# Nanobody replacements against an SCP2 sterol-binding domain

The nanobody covers a largely hydrophobic surface, edged with charged side chains, on an SCP2 sterol-binding domain-containing protein from Pallidibacillus. All structures here are predicted, and every outcome comes from a computed assessment of the interface, with nothing measured.

Target sequence: MIDTARLKKTLVNHKFRALLFPNESTYLKIKTKDQLFTIRLSKECIEIIDNWEGTSDVVLSGDSTVLNEILYGHMKLQDAKELNSIIVEGSFRHQLMMEAILWFNQKLPLTSQ

Starting nanobody: QVQLQESGGGLVQAGSSLRLACAATGSISSIDIMGWYRQAPGKQRGMVAIINSDGDTVYADSVKGRFTISRDNAKNTVYLQMNSLKPEDTATYYCHAIQFPDEPPPGGEYRYWGQGTQVTVSS

Here is the predicted structure of the unmutated complex.
């Protein structure tokens, strides 16, 4: 399981927020077998949205254990993609921007296994 | 491919200033993020300062107020002005550059490191 409240807190307090987060909102959708939610990311606003019906700029689908490693910067997004550990959708540029944001997130201990 | 060419390192006394430069050459695609990292013997490599193409910056706490990062986007060059140098600033300084290309580049490279330049600050 992914703890969305803990994740939001790390993104709000992200050390590189002013540098790495986009000026306009970018939408990251997360899909596991048990969870579906969207993270709205910008320099000004970070939100967890349970029922986002708009377009998503990046979609990450896979096991919550692998997704937690990516979201907390223990594994790079492109490495997980190359290992076929997750499914990634979105433009290559958006994938790289999201990778930079998540890779430099706080590397907190993984919580839910 | 992008190559990073560093200059400006050296041996100086404490309290002195140095200015590092790093030019990105090769593929002329714009560079989204540039910056400096450093590694002293027995230490992990750590961020010193980074800057994006809009001029937003982040500094390590240990260098705030003493170091200033700047960039010239037209030349794809990043500078680090290092004032009030201390012996604890002694390290190999590495230039870093990141592109966010629209397509995977030939050869797969979009993140780059320089070979490093030595800065030694004696008391």
């Amino acid at each position: 399981m992914i703890d969305t409240a803990r994740l939001k807190k790390t993104l709000v307090n992200h050390k590189f927020r002013a540098l790495l987060f986009p000026n306009e909102s970018t939408y990251l959708k997360i899909k596991t077998k048990d969870q579906l939610f969207t993270i709205r990311l910008s320099k000004e606003c970070i939100e967890i949205i349970d029922n986002w019906e708009g377009t998503s700029d990046v979609v990450l689908s896979g096991d919550s254990t692998v997704l937690n490693e990516i979201l907390y910067g223990h594994m790079k997004l492109q490495d997980a993609k190359e290992l076929n550990s997750i499914i990634v959708e979105g433009s290559f540029r958006h994938q790289l921007m999201m990778e930079a944001i998540l890779w430099f997130n706080q590397k907190l201990p993984l919580t839910s296994q | 491919q992008v190559q990073l060419q560093e200059s400006g390192g050296g041996l100086v006394q404490a309290g002195s200033s140095l200015r590092l430069a790093c030019a990105a050459t090769g593929s002329i695609s714009s560079i989204d993020i540039m910056g400096w990292y450093r590694q002293a013997p027995g230490k992990q490599r750590g961020m010193v300062a980074i800057i994006n193409s809009d001029g937003d910056t982040v500094y390590a706490d240990s260098v705030k107020g003493r170091f200033t990062i700047s960039r010239d986007n037209a030349k794809n060059t990043v500078y680090l002005q290092m004032n009030s140098l201390k012996p604890e600033d002694t390290a190999t300084y590495y230039c870093h550059a990141i592109q966010f290309p629209d397509e995977p580049p030939p050869g797969g490279e979009y993140r780059y490191w320089g070979q490093g330049t030595q800065v030694t600050v004696s008391s």

Numbering runs sequentially along each chain, without an antibody numbering scheme. One part of the site is the target's loop residue F16 and helical L19, covered by the binder's I33, M47, I50 and V58, with binder N52 hydrogen bonding to the L19 backbone. The other is a helical stretch bearing target F92, R93, L96, M97 and A100, covered by F100, P101, P104 and Y110 of the binder's CDR3. Binder D32, D56 and R111 form salt bridges with target R93, K43 and E99, respectively.

Each design is made from the incumbent, the best design so far, and compared with it.

## P to L at position 104

Replacing P with L in CDR3 is predicted to be very harmful. Binder P104 rests against target F92, whereas the leucine design cannot be placed reliably on the target. Leucine is also hydrophobic, so the missing property may be proline's compact ring or its restraint of the backbone.

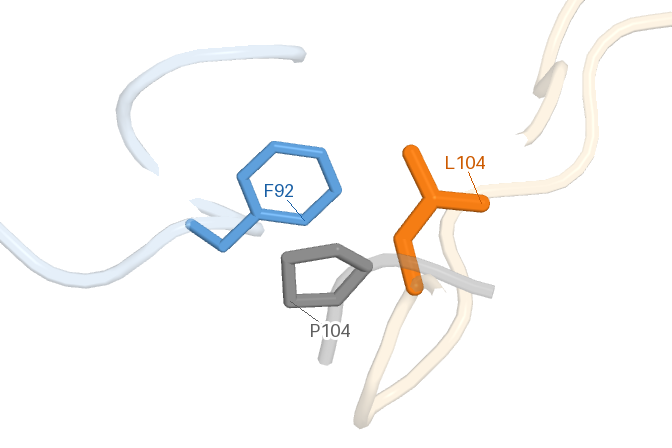
P to L at position 104 beside target F92, with the variant laid onto the earlier design's pose, the old side chain gray, the new one orange and target residues blue. These views use one predicted model apiece and draw its polar contacts as dashes; a bond that most other predictions lack is treated as absent in the text.

## P to A at position 104

With A here, computed binding goes down sharply. Again the contact with target F92 gives way to an uncertain pose. Since both a smaller and a larger side chain fare badly, loop shape is a likelier explanation than size alone. P104 stays.

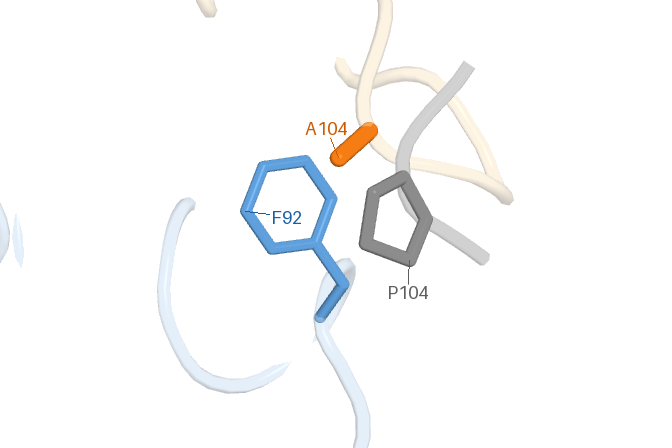
P to A at position 104, with target F92.

## I to E at position 33, I to N at position 50 and Y to M at position 110

This combination is far inferior by the score. In the incumbent, binder I33 meets target L19, I50 meets F16 and L19, and Y110 lies against F92 and L96. The variant has no dependable placement. Putting polar groups against hydrocarbon and removing an aromatic ring could each be costly, but their effects cannot be separated.

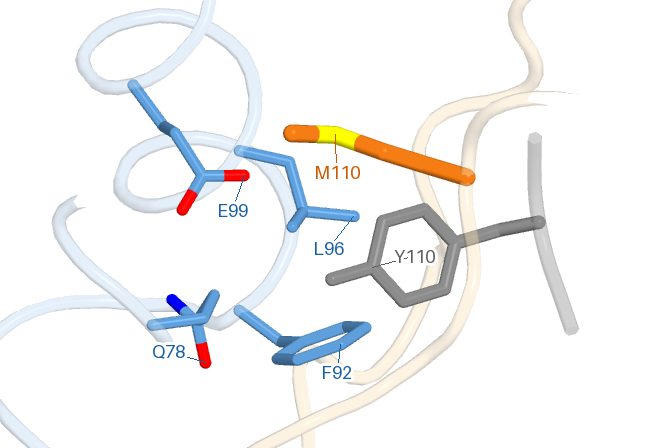
Y to M at position 110, with the variant laid onto the earlier design's pose, near target Q78, F92, L96 and E99.

## V to L at position 58

Computed binding drops steeply with L at this CDR2 position. Binder V58 sits against target F16 and L19, and the leucine version yields no trustworthy pose. The spot may suit a short, beta-branched side chain and lack room for a longer one.

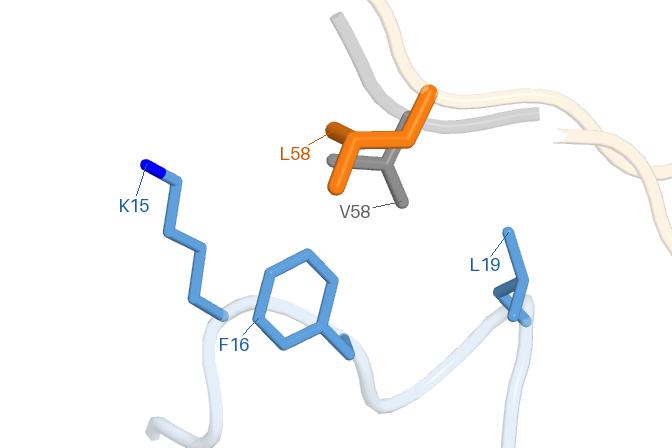
V to L at position 58, with target K15, F16 and L19.

## I to V at position 33

Shortening I to V in CDR1 is predicted to be highly harmful. Binder I33 reaches target L19, but with valine the whole arrangement becomes uncertain. Lost hydrophobic reach is a plausible cause, although no reliable structure shows it. The starting nanobody remains the incumbent.

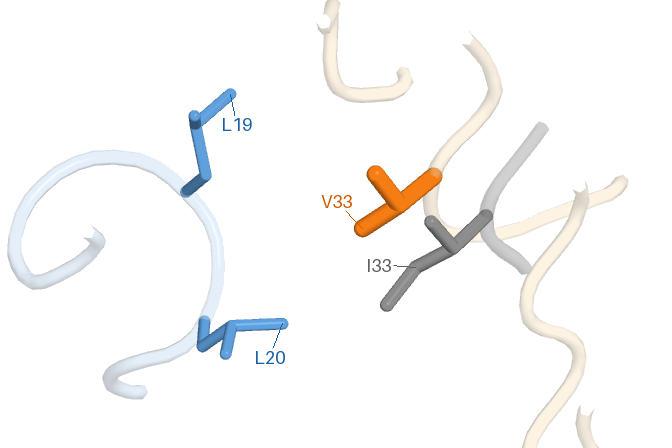
I to V at position 33, with target L19 and L20.

## E to S at position 109

The design with S at this CDR3 position is superior by the score and becomes the incumbent. Neither side chain makes a consistent contact with the target. Elsewhere, binder P101 gains a backbone-to-backbone hydrogen bond with target R93. Removing the charge may let the loop settle differently, but local contacts do not explain the gain.

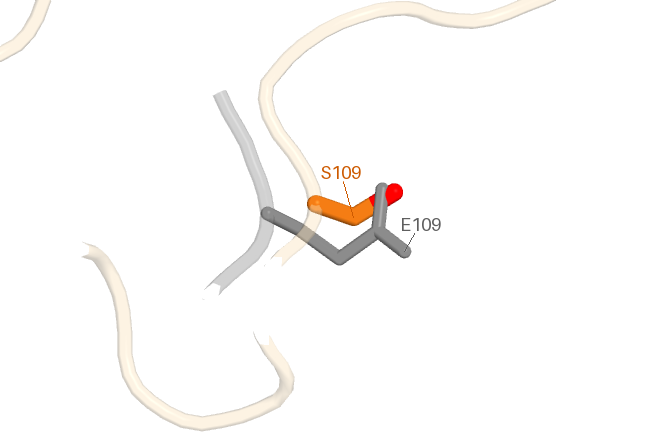
E to S at position 109, with no target residue close enough to be drawn.

## I to F at position 33

Computed binding goes up with F, which is carried forward alongside S109. Where isoleucine meets only target L19, the ring covers both L19 and L20, and this broader hydrophobic contact probably helps.

The rest of the interface shifts too. Binder N52 now leans on target L19, D56 meets target A18, and D54 forms a salt bridge with target K43. Binder F100 loses contact with target A100, and R111 loses its bridge to target E99.

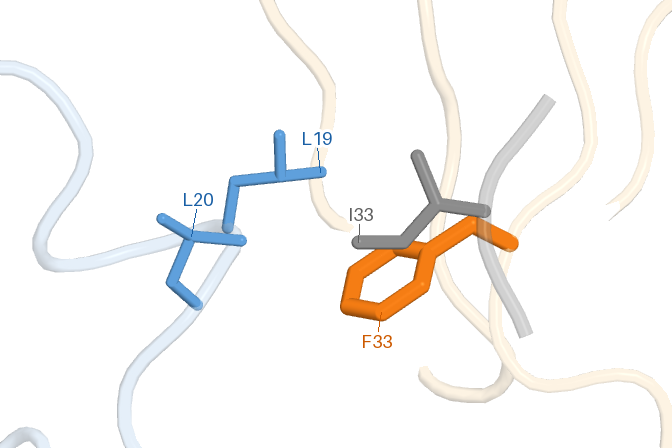
I to F at position 33, with target L19 and L20.

## F to I at position 33, I to L at position 50 and E to R at position 103

Together these replacements are predicted to be helpful, and all three enter the incumbent. The restored binder I33 only grazes target L19 and L20. In CDR2, L50 lies against both target F16 and L19, where I50 in the preceding incumbent meets only L19. CDR3 position 103 just brushes target F92 with either charge.

Binder M47 regains target F16 and binder F100 regains target A100, while the bridge from binder D54 to target K43 disappears. Better coverage of F16 may offset the smaller side chain at 33, but no single replacement can take the credit.

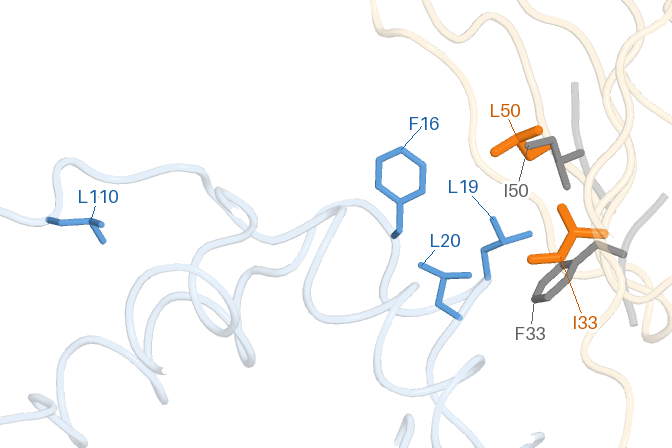
I to L at position 50 and F to I at position 33, with target F16, L19, L20 and L110.

## D to L at position 56

With L at this CDR2 position, the design is much inferior by the score. Binder D56 forms a salt bridge with target K43, while leucine makes only glancing contact with A18, L19 and K43. It apparently gives up a charge pair for very little hydrophobic burial.

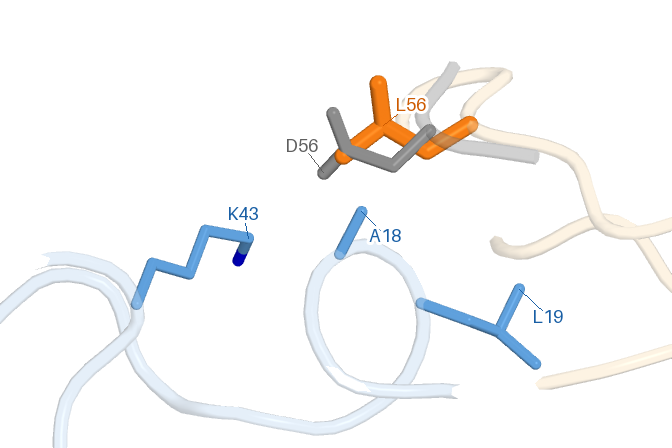
D to L at position 56, with target A18, L19 and K43.

## I to Y at position 33

Computed binding falls a long way with Y, so I33 is retained. Tyrosine lies against target L19 and L20 more fully than isoleucine does, so these contacts do not explain the loss. Its hydroxyl may be poorly accommodated among the leucines. The earlier phenylalanine was tried with different residues at binder positions 50 and 103, however, so the comparison does not isolate the hydroxyl.

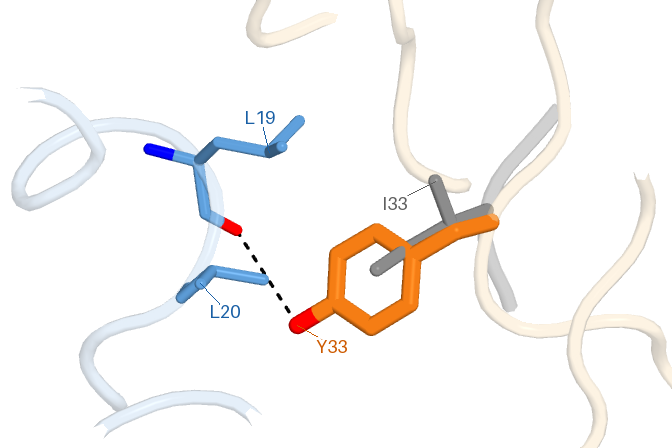
I to Y at position 33, with target L19 and L20.

## D to E at position 56, P to K at position 104 and R to H at position 111

This set is predicted to be harmful and is not kept. Binder E56 retains the negative charge but meets target A18 instead of bridging to K43. Binder K104 keeps contact with target F92 and adds a salt bridge to E82. Binder H111 has no lasting contact, whereas R111 in the incumbent again pairs with target E99. The new bridge seems not to repay the loss of two others and a proline, though the individual costs are unknown.

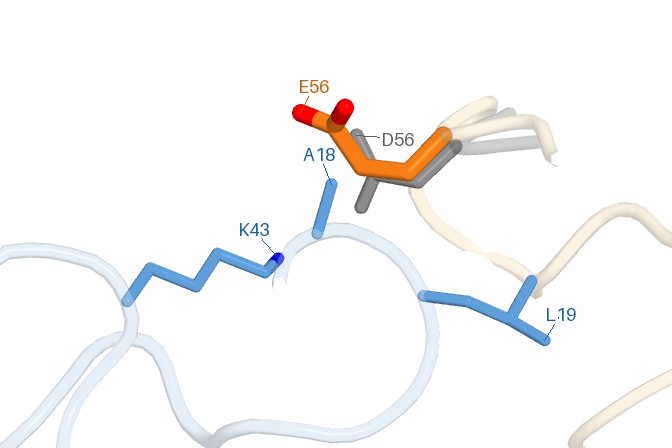
D to E at position 56, with target A18, L19 and K43.

## R to D at position 111

Reversing this CDR3 charge makes computed binding go down. The salt bridge from binder R111 to target E99 vanishes, and aspartate finds no stable partner. A short acidic side chain is probably ill suited to facing a glutamate, so R111 stays.

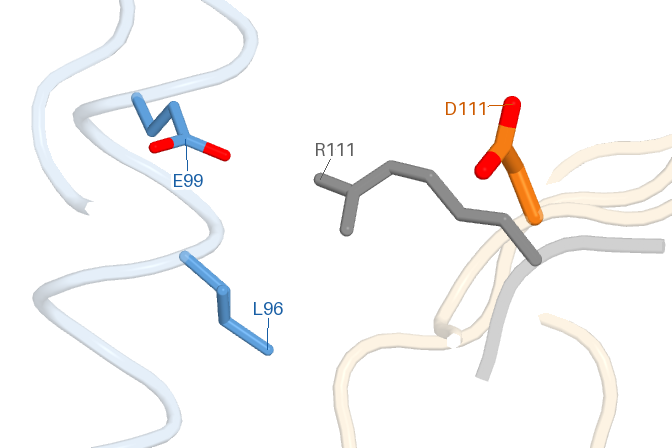
R to D at position 111, with target L96 and E99.

## P to I at position 104

The I variant is inferior by the score and is set aside. Isoleucine still rests against target F92, so the contacts alone do not account for the decline. As with leucine and alanine, the loop may miss the backbone restraint that proline provides.

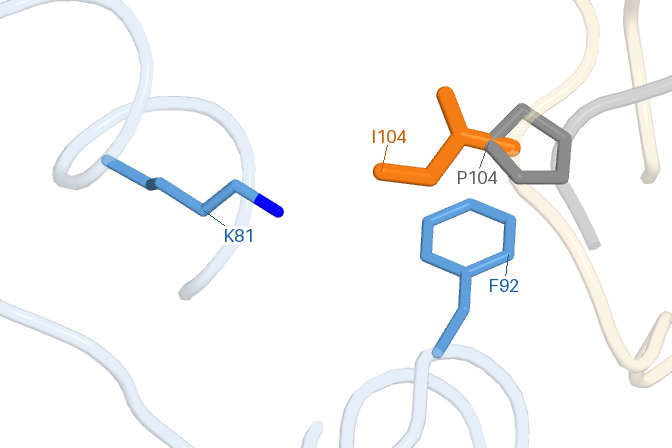
P to I at position 104, with target K81 and F92.

## D to L at position 32

Placing L at this CDR1 position is predicted to be severely harmful. Binder D32 pairs with target R93, while leucine has no regular contact with the target. R93 also hydrogen bonds to the backbone of binder F100, so the aspartate may help position a residue shared by two binder loops.

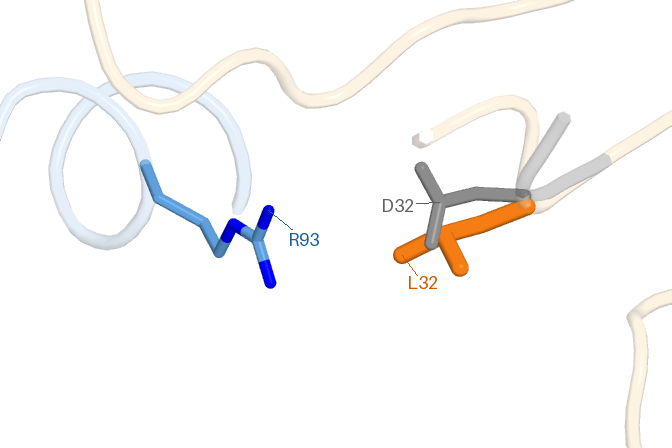
D to L at position 32, with target R93.

## D to W at position 32

Computed binding goes far down with W. Tryptophan reaches target L20, but the bridge to R93 is gone, and binder F100 loses contact with target A100. With or without a new hydrophobic contact, removing this acid appears costly. D32 stays.

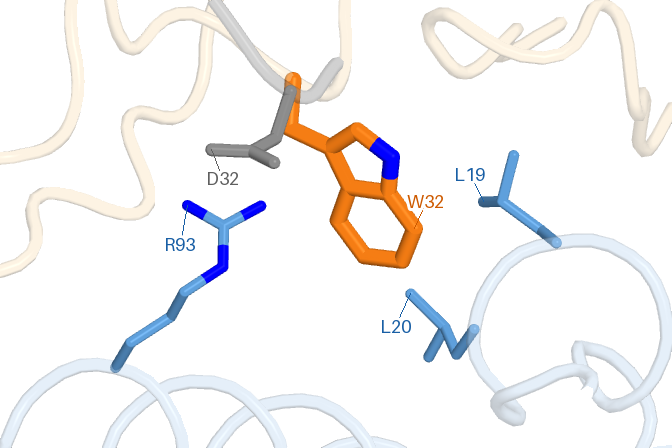
D to W at position 32, with target L19, L20 and R93.

## D to W at position 56

This replacement is predicted to be harmful, leaving the incumbent unchanged. Binder W56 lies against target A18 and K43 without the salt bridge, and binder V58 loses contact with target L19. The decline is smaller than with leucine, perhaps because the broad ring recovers some contact.

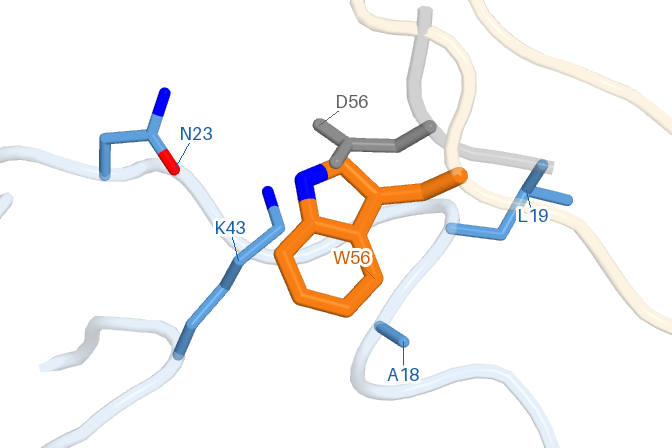
D to W at position 56, with target A18, L19, N23 and K43.

## The resulting nanobody

The best design carries I to L at position 50, E to R at position 103 and E to S at position 109, with position 33 back at I. It is far superior to the start by the score, and its interface is predicted with confidence.

Final nanobody: QVQLQESGGGLVQAGSSLRLACAATGSISSIDIMGWYRQAPGKQRGMVALINSDGDTVYADSVKGRFTISRDNAKNTVYLQMNSLKPEDTATYYCHAIQFPDRPPPGGSYRYWGQGTQVTVSS

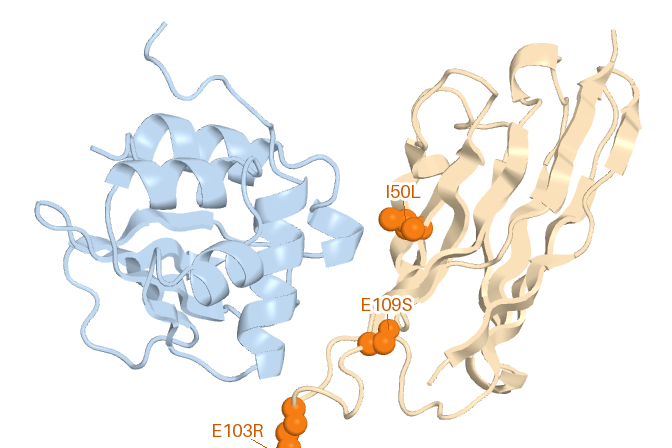
The whole final complex, with the target pale blue, the binder pale orange and side chains that differ from the start as orange spheres.

## What this target wants from a binder

The predictions favor closely fitted hydrophobic side chains over target F16 and L19: binder M47, L50 and V58, with N52 hydrogen bonding to the L19 backbone. Position 33 accepts I or F in the backgrounds tried, while V or Y there, and L at 58, are disfavored.

Over target F92, L96 and their helical neighbors, the modelled interface rests on the rings of binder F100, P101, P104 and Y110. Of these, only P104 is replaced on its own, and L, A and I all lower computed binding. Nearby, S is favored over E at 109, while L50 and R103 are supported only as part of a combination.

Around these patches, the predictions favor complementary charges: binder D32 for target R93, D56 for K43 and R111 for E99. They argue against trading either aspartate for a hydrophobic side chain, even one that makes new contacts, and against reversing the charge at 111.